Biochemist: The target is the non-specific lipid-transfer protein from Zostera marina: MASFTSNTKMHRLSLFVVLLLATTYTASSFSCLGSLMSLISCQSYVTSQNNFPPPRSCCNAVTRLNARLTTTLLRQEACVCFKDYTSRMTNINDEKISSLPQACGLVLGFQIGTDINCTAIP

The starting minibinder is: QNELENKLLDALLNATNRKEVVDLMEKFVKENVAAVVEKAGDEADKAKLRDLYRRFKKKLEKFKKSGGDDDDAYEAVVDIFEELFQAIVEQKSQ

Predicted starting complex, target first:
């Protein structure tokens, strides 16, 4: 199964061969809905303009999510999910989104934000 | 991409805390699980759905009794909800 040329930027051109193989890897599949529900404690932080740090529950959720994003594909899928979701929100603080990993004491090897190119994430 | 996931994502835009998310989960499960169990054509699928629903209720009760401050209990609800959601979606696609 599959070599798979595209999971998917703006469009998913061909997905089924990797997904059929991924039935053997489904423990690593990304869940957009579950990840957003886990991160709900971060919403007050990323939509505020104050100088308060993220809530502890927010940082715990970010840390747990980061630990599950163990492959380039999973990180890119998470990026697409969060970019789409935040594009529908009003009153987003872009600086707080991009600085959230650092504010929670996480060191990522790449930058996040509302305007990033998800296919460039390593 | 499916209609049920998009509906939940849209509802999630209005949620601001864990209690509201849990309320969304509960509403979704109550609206869908009985019909999906009834329509499942395979007893193994029915048993799987009933087991997931029972585990969801148990983890949800534990989270609610914690007063909303137990991160591990909350994440357990999220995890079981995702399993149940996927099982519901799979049955509706048959």
């Amino acid at each position: 199964m599959a070599s798979f040329t595209s999971n998917t930027k703006m469009h998913r051109l061909s997905l089924f061969v990797v997904l059929l193989l991924a039935t053997t890897y489904t423990a690593s599949s990304f869940s957009c809905l579950g990840s957003l529900m886990s991160l709900i404690s971060c919403q007050s932080y990323v939509t505020s303009q104050n100088n308060f740090p993220p809530p502890r529950s927010c940082c715990n959720a970010v840390t747990r999510l980061n630990a599950r994003l163990t492959t380039t594909l999973l990180r890119q899928e998470a990026c697409v999910c969060f970019k789409d979701y935040t594009s529908r929100m009003t009153n987003i603080n872009d600086e707080k989104i991009s600085s959230l990993p650092q504010a929670c004491g996480l060191v990522l090897g790449f930058q996040i934000g509302t305007d990033i190119n998800c296919t460039a994430i390593p | 991409q499916n209609e049920l996931e998009n509906k939940l994502l849209d509802a999630l835009l209005n949620a601001t805390n864990r209690k509201e998310v849990v309320d969304l989960m509960e509403k979704f499960v109550k609206e869908n699980v009985a019909a999906v169990v009834e329509k499942a054509g395979d007893e193994a699928d029915k048993a799987k759905l009933r087991d997931l629903y029972r585990r969801f209720k148990k983890k949800l009760e534990k989270f609610k009794k914690s007063g909303g401050d137990d991160d591990d209990a909350y994440e357990a609800v999220v995890d079981i909800f995702e399993e149940l959601f996927q099982a519901i979606v799979e049955q509706k696609s048959q």

Structural biologist: All structures and binding effects here are computed predictions, not experimental measurements.

Biochemist: What does D71K+F85N, in the binder's fourth helix, do?

Structural biologist: It gives a large predicted loss. D71 touches target S57, N60 and R64, whereas lysine finds no stable partner, perhaps repelled by that arginine. Position 85 trades aromatic packing against target L33 for contact with G34, and the binder shifts.

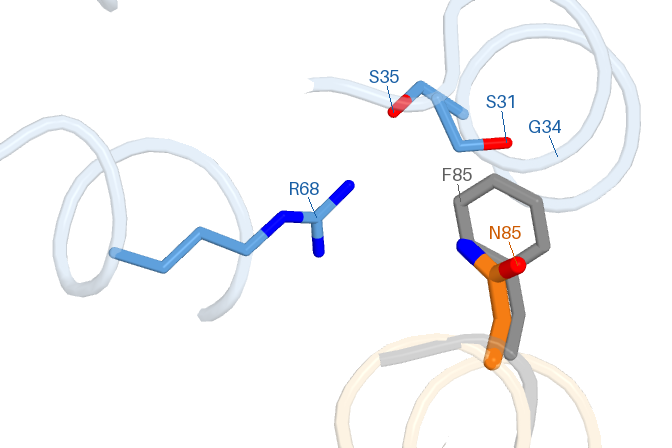
F85N near target S31, G34 and R68, with the old binder overlaid on the new pose, old side chain gray, new orange and target blue. The close-ups each come from a single predicted structure, whose polar contacts are dashed; the description keeps to bonds found in a majority of the models.

Biochemist: And D71K+F81L?

Structural biologist: Again a large predicted loss. Binder F81, also in helix 4, normally rests against target M37. This variant has no reliable placement, so its contacts cannot explain the result.

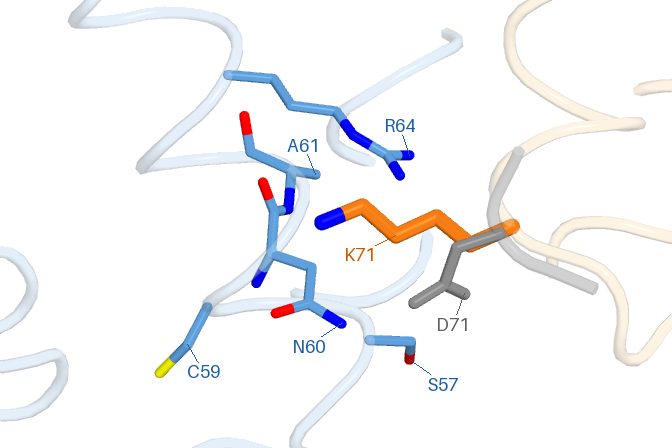
D71K superimposed on the earlier pose, near target S57, N60 and R64.

Biochemist: What about E5D+E82N?

Structural biologist: The predicted loss is large. In helix 1, D5 turns a glancing contact with target L33 into packing. But N82, in helix 4, gives up glutamate's hydrogen bond to target S31 and lies against S38, while binder L12 loses target Y85.

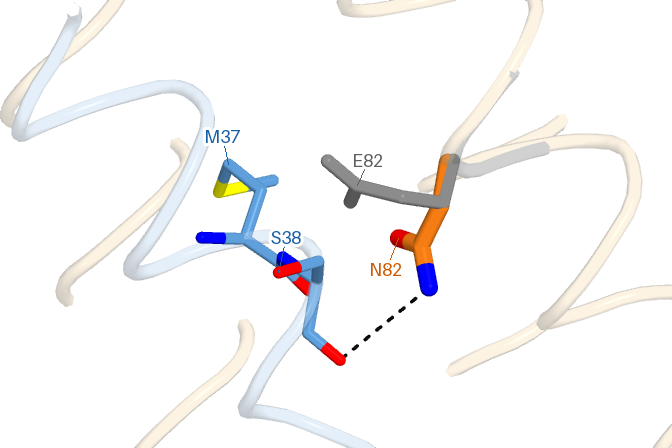
E82N beside target M37 and S38, with the old binder overlaid on the new pose.

Biochemist: How does E75Q+E83A fare?

Structural biologist: It brings a predicted gain, and both helix 4 mutations enter the baseline. Like glutamate, Q75 hydrogen-bonds to target S38 and lies against R64. Position 83 has no lasting target contact either way, so the contacts leave the gain unexplained.

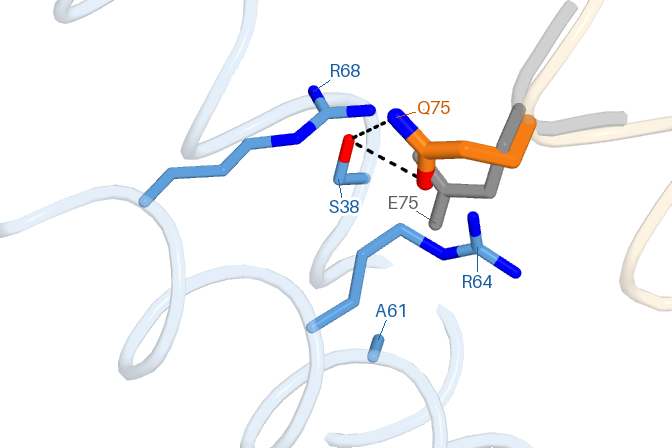
E75Q with target S38, R64 and R68.

Biochemist: What happens with V21I+F85N?

Structural biologist: A large predicted loss against the new baseline. In helix 2, V21 touches target M37 and I40, but isoleucine keeps only I40. N85 leaves target L33 to hydrogen-bond with the G34 backbone. The binder shifts, losing backbone bonds to target Y85 and Q43.

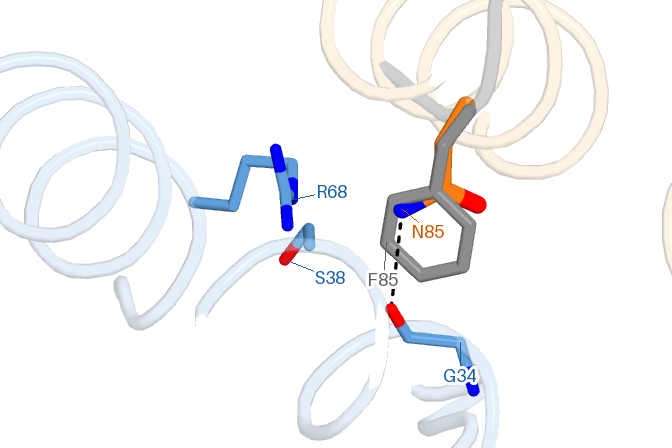
F85N near target G34, S38 and R68, with the old binder overlaid on the new pose.

Biochemist: And L12M+M25N+E82R?

Structural biologist: That is a large predicted loss, with no dependable pose. In the baseline, L12 in helix 1 and M25 in helix 2 both cover target M37, while E82 bonds to S31. Less hydrophobic cover or the reversed charge could be responsible.

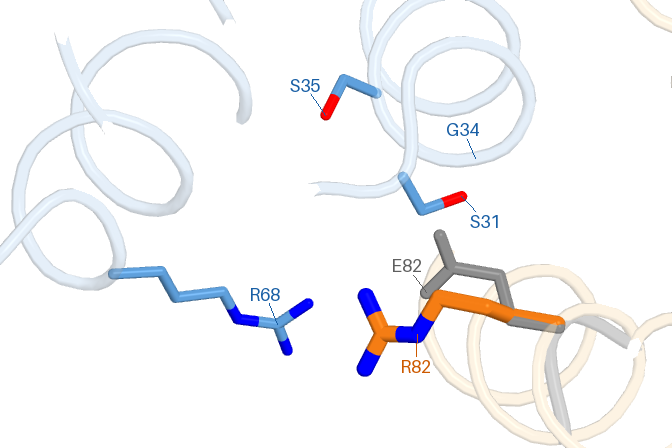
E82R superimposed on the earlier pose, near target S31, G34 and R68.

Biochemist: What does R18N+D71N give?

Structural biologist: A predicted loss. R18, in helix 2, hydrogen-bonds to target S41 and lies against I40, which the shorter asparagine only grazes. N71 loses the hydrogen bond to target N60, possibly because a neutral amide is a weaker acceptor than aspartate.

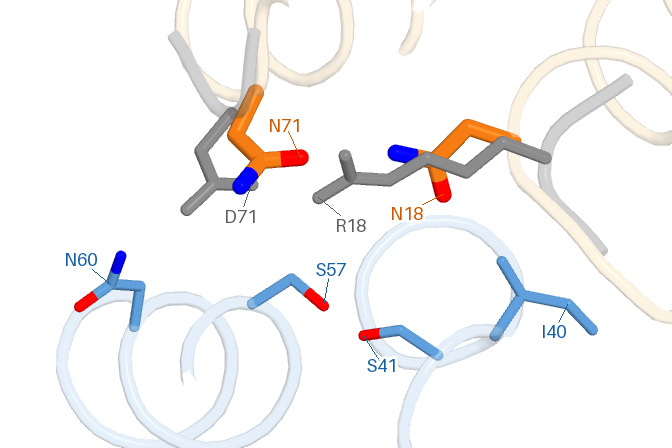
R18N and D71N with target I40, S41, S57 and N60.

Biochemist: How about L13F+A15H+Q75D?

Structural biologist: The model predicts a large loss and cannot place the binder with confidence. In the baseline, L13 in helix 1 meets target Y85 and R88, and the backbone of loop residue A15 bonds to Q43. Rings may crowd those spots, or D75 may fall short of target S38.

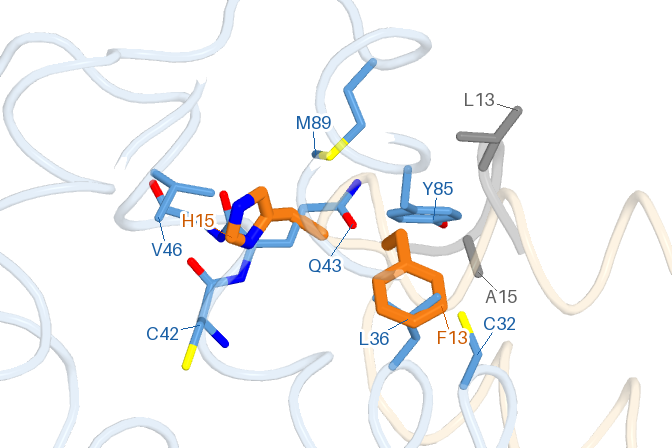
L13F and A15H superimposed on the earlier pose, near target L36, Q43, Y85 and M89.

Biochemist: And E82L+F85A?

Structural biologist: Another large predicted loss, without a trustworthy pose. Leucine's side chain cannot hydrogen-bond to target S31, and alanine lacks the ring that covers target L33. Either could matter.

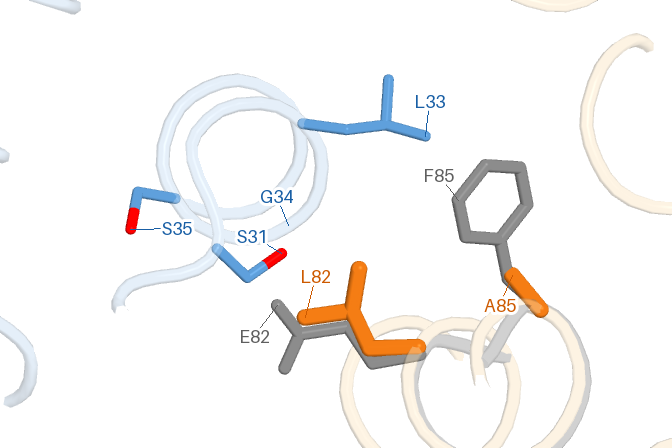
E82L and F85A superimposed on the earlier pose, near target S31, L33 and G34.

Biochemist: What comes of D72Y+V78L, in helix 4?

Structural biologist: This pair produces a large predicted loss. Y72 forfeits the salt bridge to target R64. V78 sits against target G34 and M37, while leucine moves to M37 and S38, suggesting that the space over the glycine suits a compact side chain.

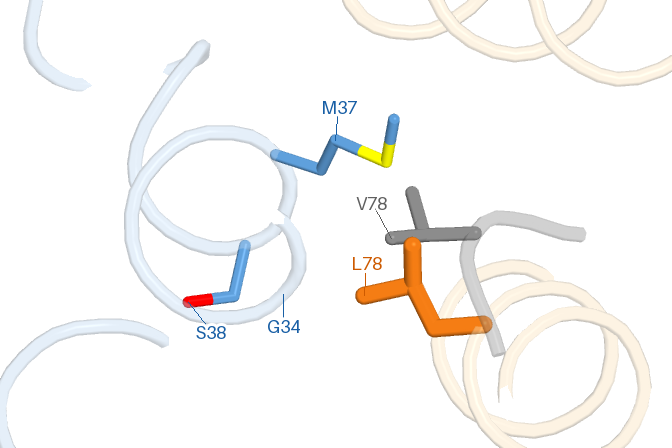
V78L with target G34, M37 and S38.

Biochemist: What about L9N+M25Q+F85P?

Structural biologist: The predicted loss is large. N9, in helix 1, merely brushes target L33, Q25 leaves M37, and P85 leaves L33. All three weaken hydrophobic packing, and proline may also distort helix 4.

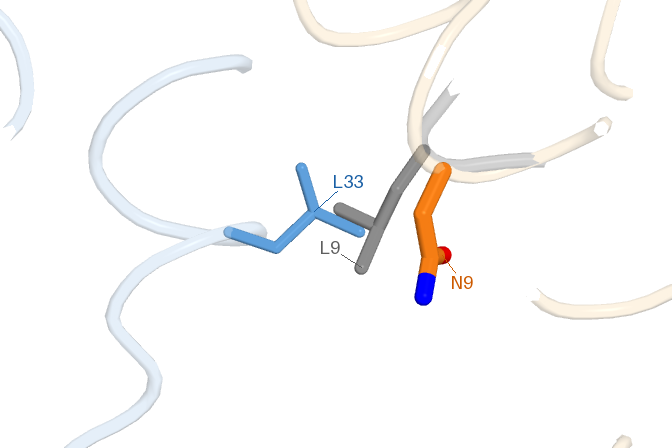
L9N beside target L33, with the old binder overlaid on the new pose.

Biochemist: And M25Q+E38A, in helix 2?

Structural biologist: Also a large predicted loss. Q25 again lets go of target M37, the pose shifts, and binder L12 loses target L36 and Y85. Binder position 38 has no stable target contact in either form, so losing methionine is the likelier cause, though it is not isolated.

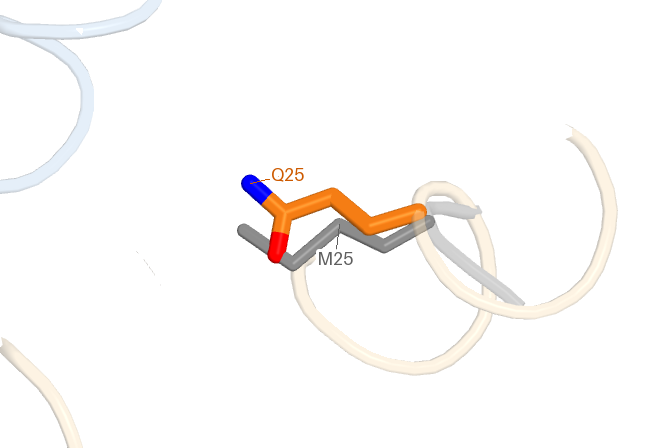
M25Q, with the old binder overlaid on the new pose and no target residue near enough to draw.

Biochemist: How does L8F+L12A+R18K do?

Structural biologist: It comes out as a predicted loss. F8, in helix 1, adds target M37 to its L33 contact, but A12 keeps only M37, losing L36 and Y85. K18 bonds to target S57 instead of S41. The added ring apparently cannot offset the other changes.

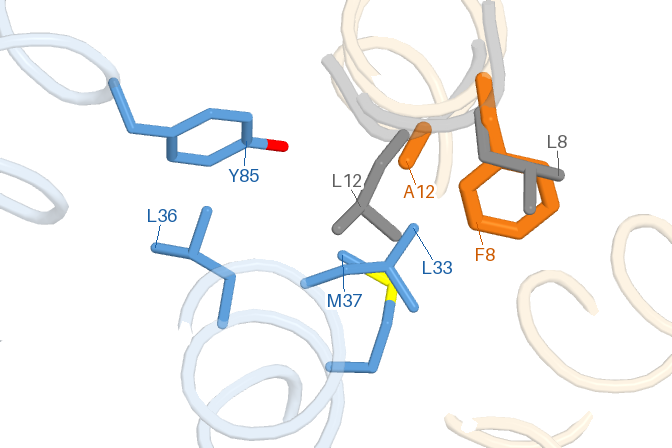
L12A and L8F with target L33, L36, M37 and Y85.

Biochemist: And L12F+T16V+V78L?

Structural biologist: A large loss is predicted, in a different pose. F12 leaves target L36, M37 and Y85 for I40, and L78 moves to I40 and S44. Loop position 16 loses its faint touch on I40. The bulkier side chains may not fit the original arrangement.

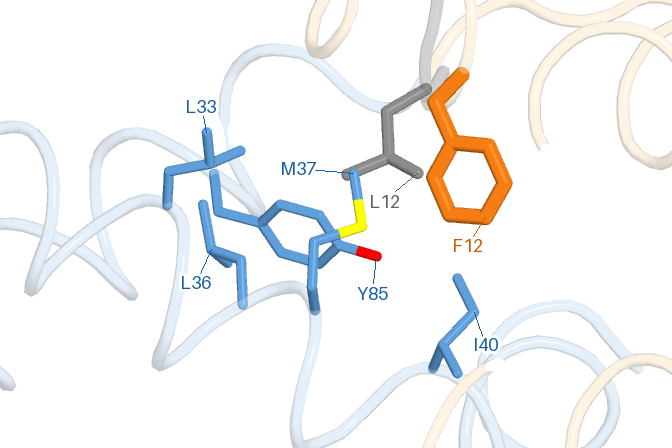
L12F with target L36, M37, I40 and Y85.

Biochemist: What does L9I+T16N+E82D do?

Structural biologist: It yields a predicted gain, and all three join the baseline. I9 moves from target L33 to L36 and Y85, while binder E5 now lies against L33. D82 keeps the hydrogen bond to target S31, and N16 still only skims I40. Better hydrophobic fit is plausible, but no mutation earns the credit alone.

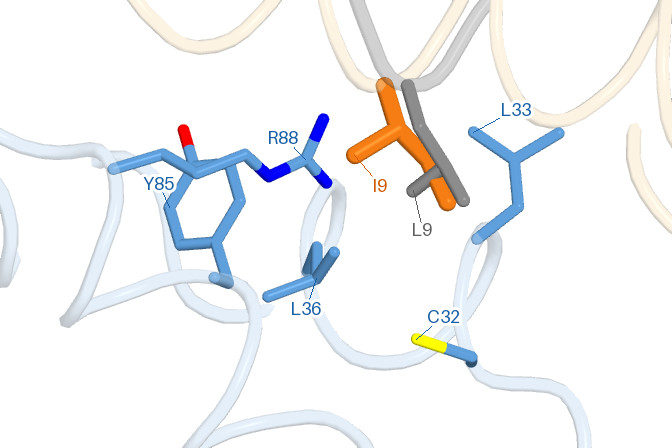
L9I with target L33, L36 and Y85.

Biochemist: What about D72K+V78R?

Structural biologist: That means a large predicted loss and no credible pose. Lysine replaces the acid paired with target R64, and arginine brings bulk and charge where valine meets G34 and M37. Repulsion and crowding are both possible.

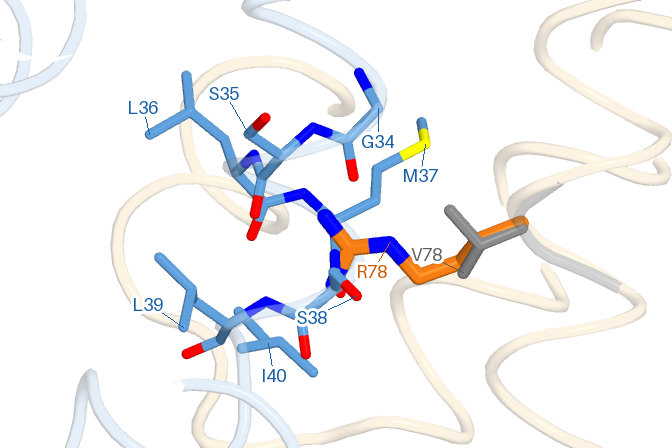
V78R superimposed on the earlier pose, near target G34, M37 and S38.

Biochemist: And D10E+L13V+D82E?

Structural biologist: Essentially no predicted change, so the baseline stays. E10, in helix 1, preserves the salt bridge to target R88, and V13 still meets Y85, R88 and M89. E82 retains target S31 and adds G34. These conservative swaps seem tolerated together, but their extra contacts bring no clear benefit.

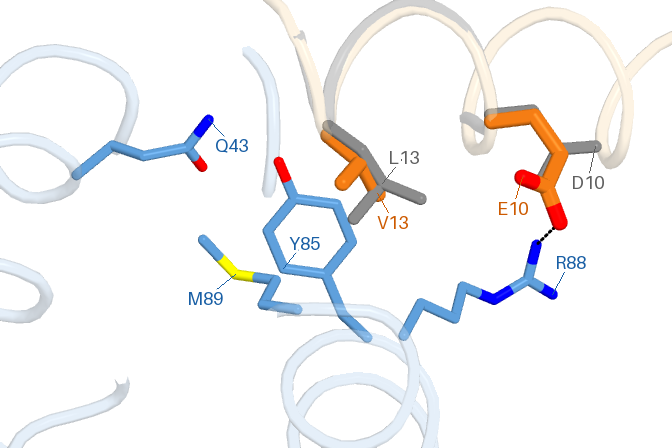
L13V and D10E with target Q43, Y85, R88 and M89.

Biochemist: Which design is best overall?

Structural biologist: The one carrying L9I+T16N+E75Q+E82D+E83A, a large predicted gain over the start, with a confidently modelled interface: QNELENKLIDALLNANNRKEVVDLMEKFVKENVAAVVEKAGDEADKAKLRDLYRRFKKKLEKFKKSGGDDDDAYQAVVDIFDALFQAIVEQKSQ

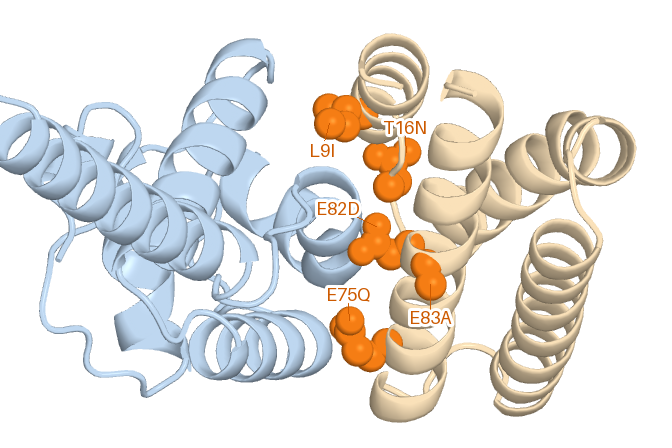
The final complex, target pale blue and binder pale orange, with side chains that differ from the start as orange spheres.

Biochemist: What does this target want from a binder?

Structural biologist: The predictions favor hydrophobic cover over target L33, L36, M37, I40 and Y85. On the binder, that means aliphatic residues at 9 and 13, leucine at 12, methionine at 25, compact valines at 21 and 78, and aromatic rings at 74, 81 and 85.

Around that patch, they favor binder acids at 10, 72 and 79, facing target R88, R64 and R68, and at 71 and 82, bonding to target N60 and S31. Binder Q75 suits target S38, and the binder backbone around 12 to 15 bonds to target Q43 and Y85.

They disfavor positive charge at binder 71, 72 or 82, polar replacements at 25 or 85, extra bulk at 78, and resizing L12. Because the mutations always come in groups, each single-position preference remains an inference.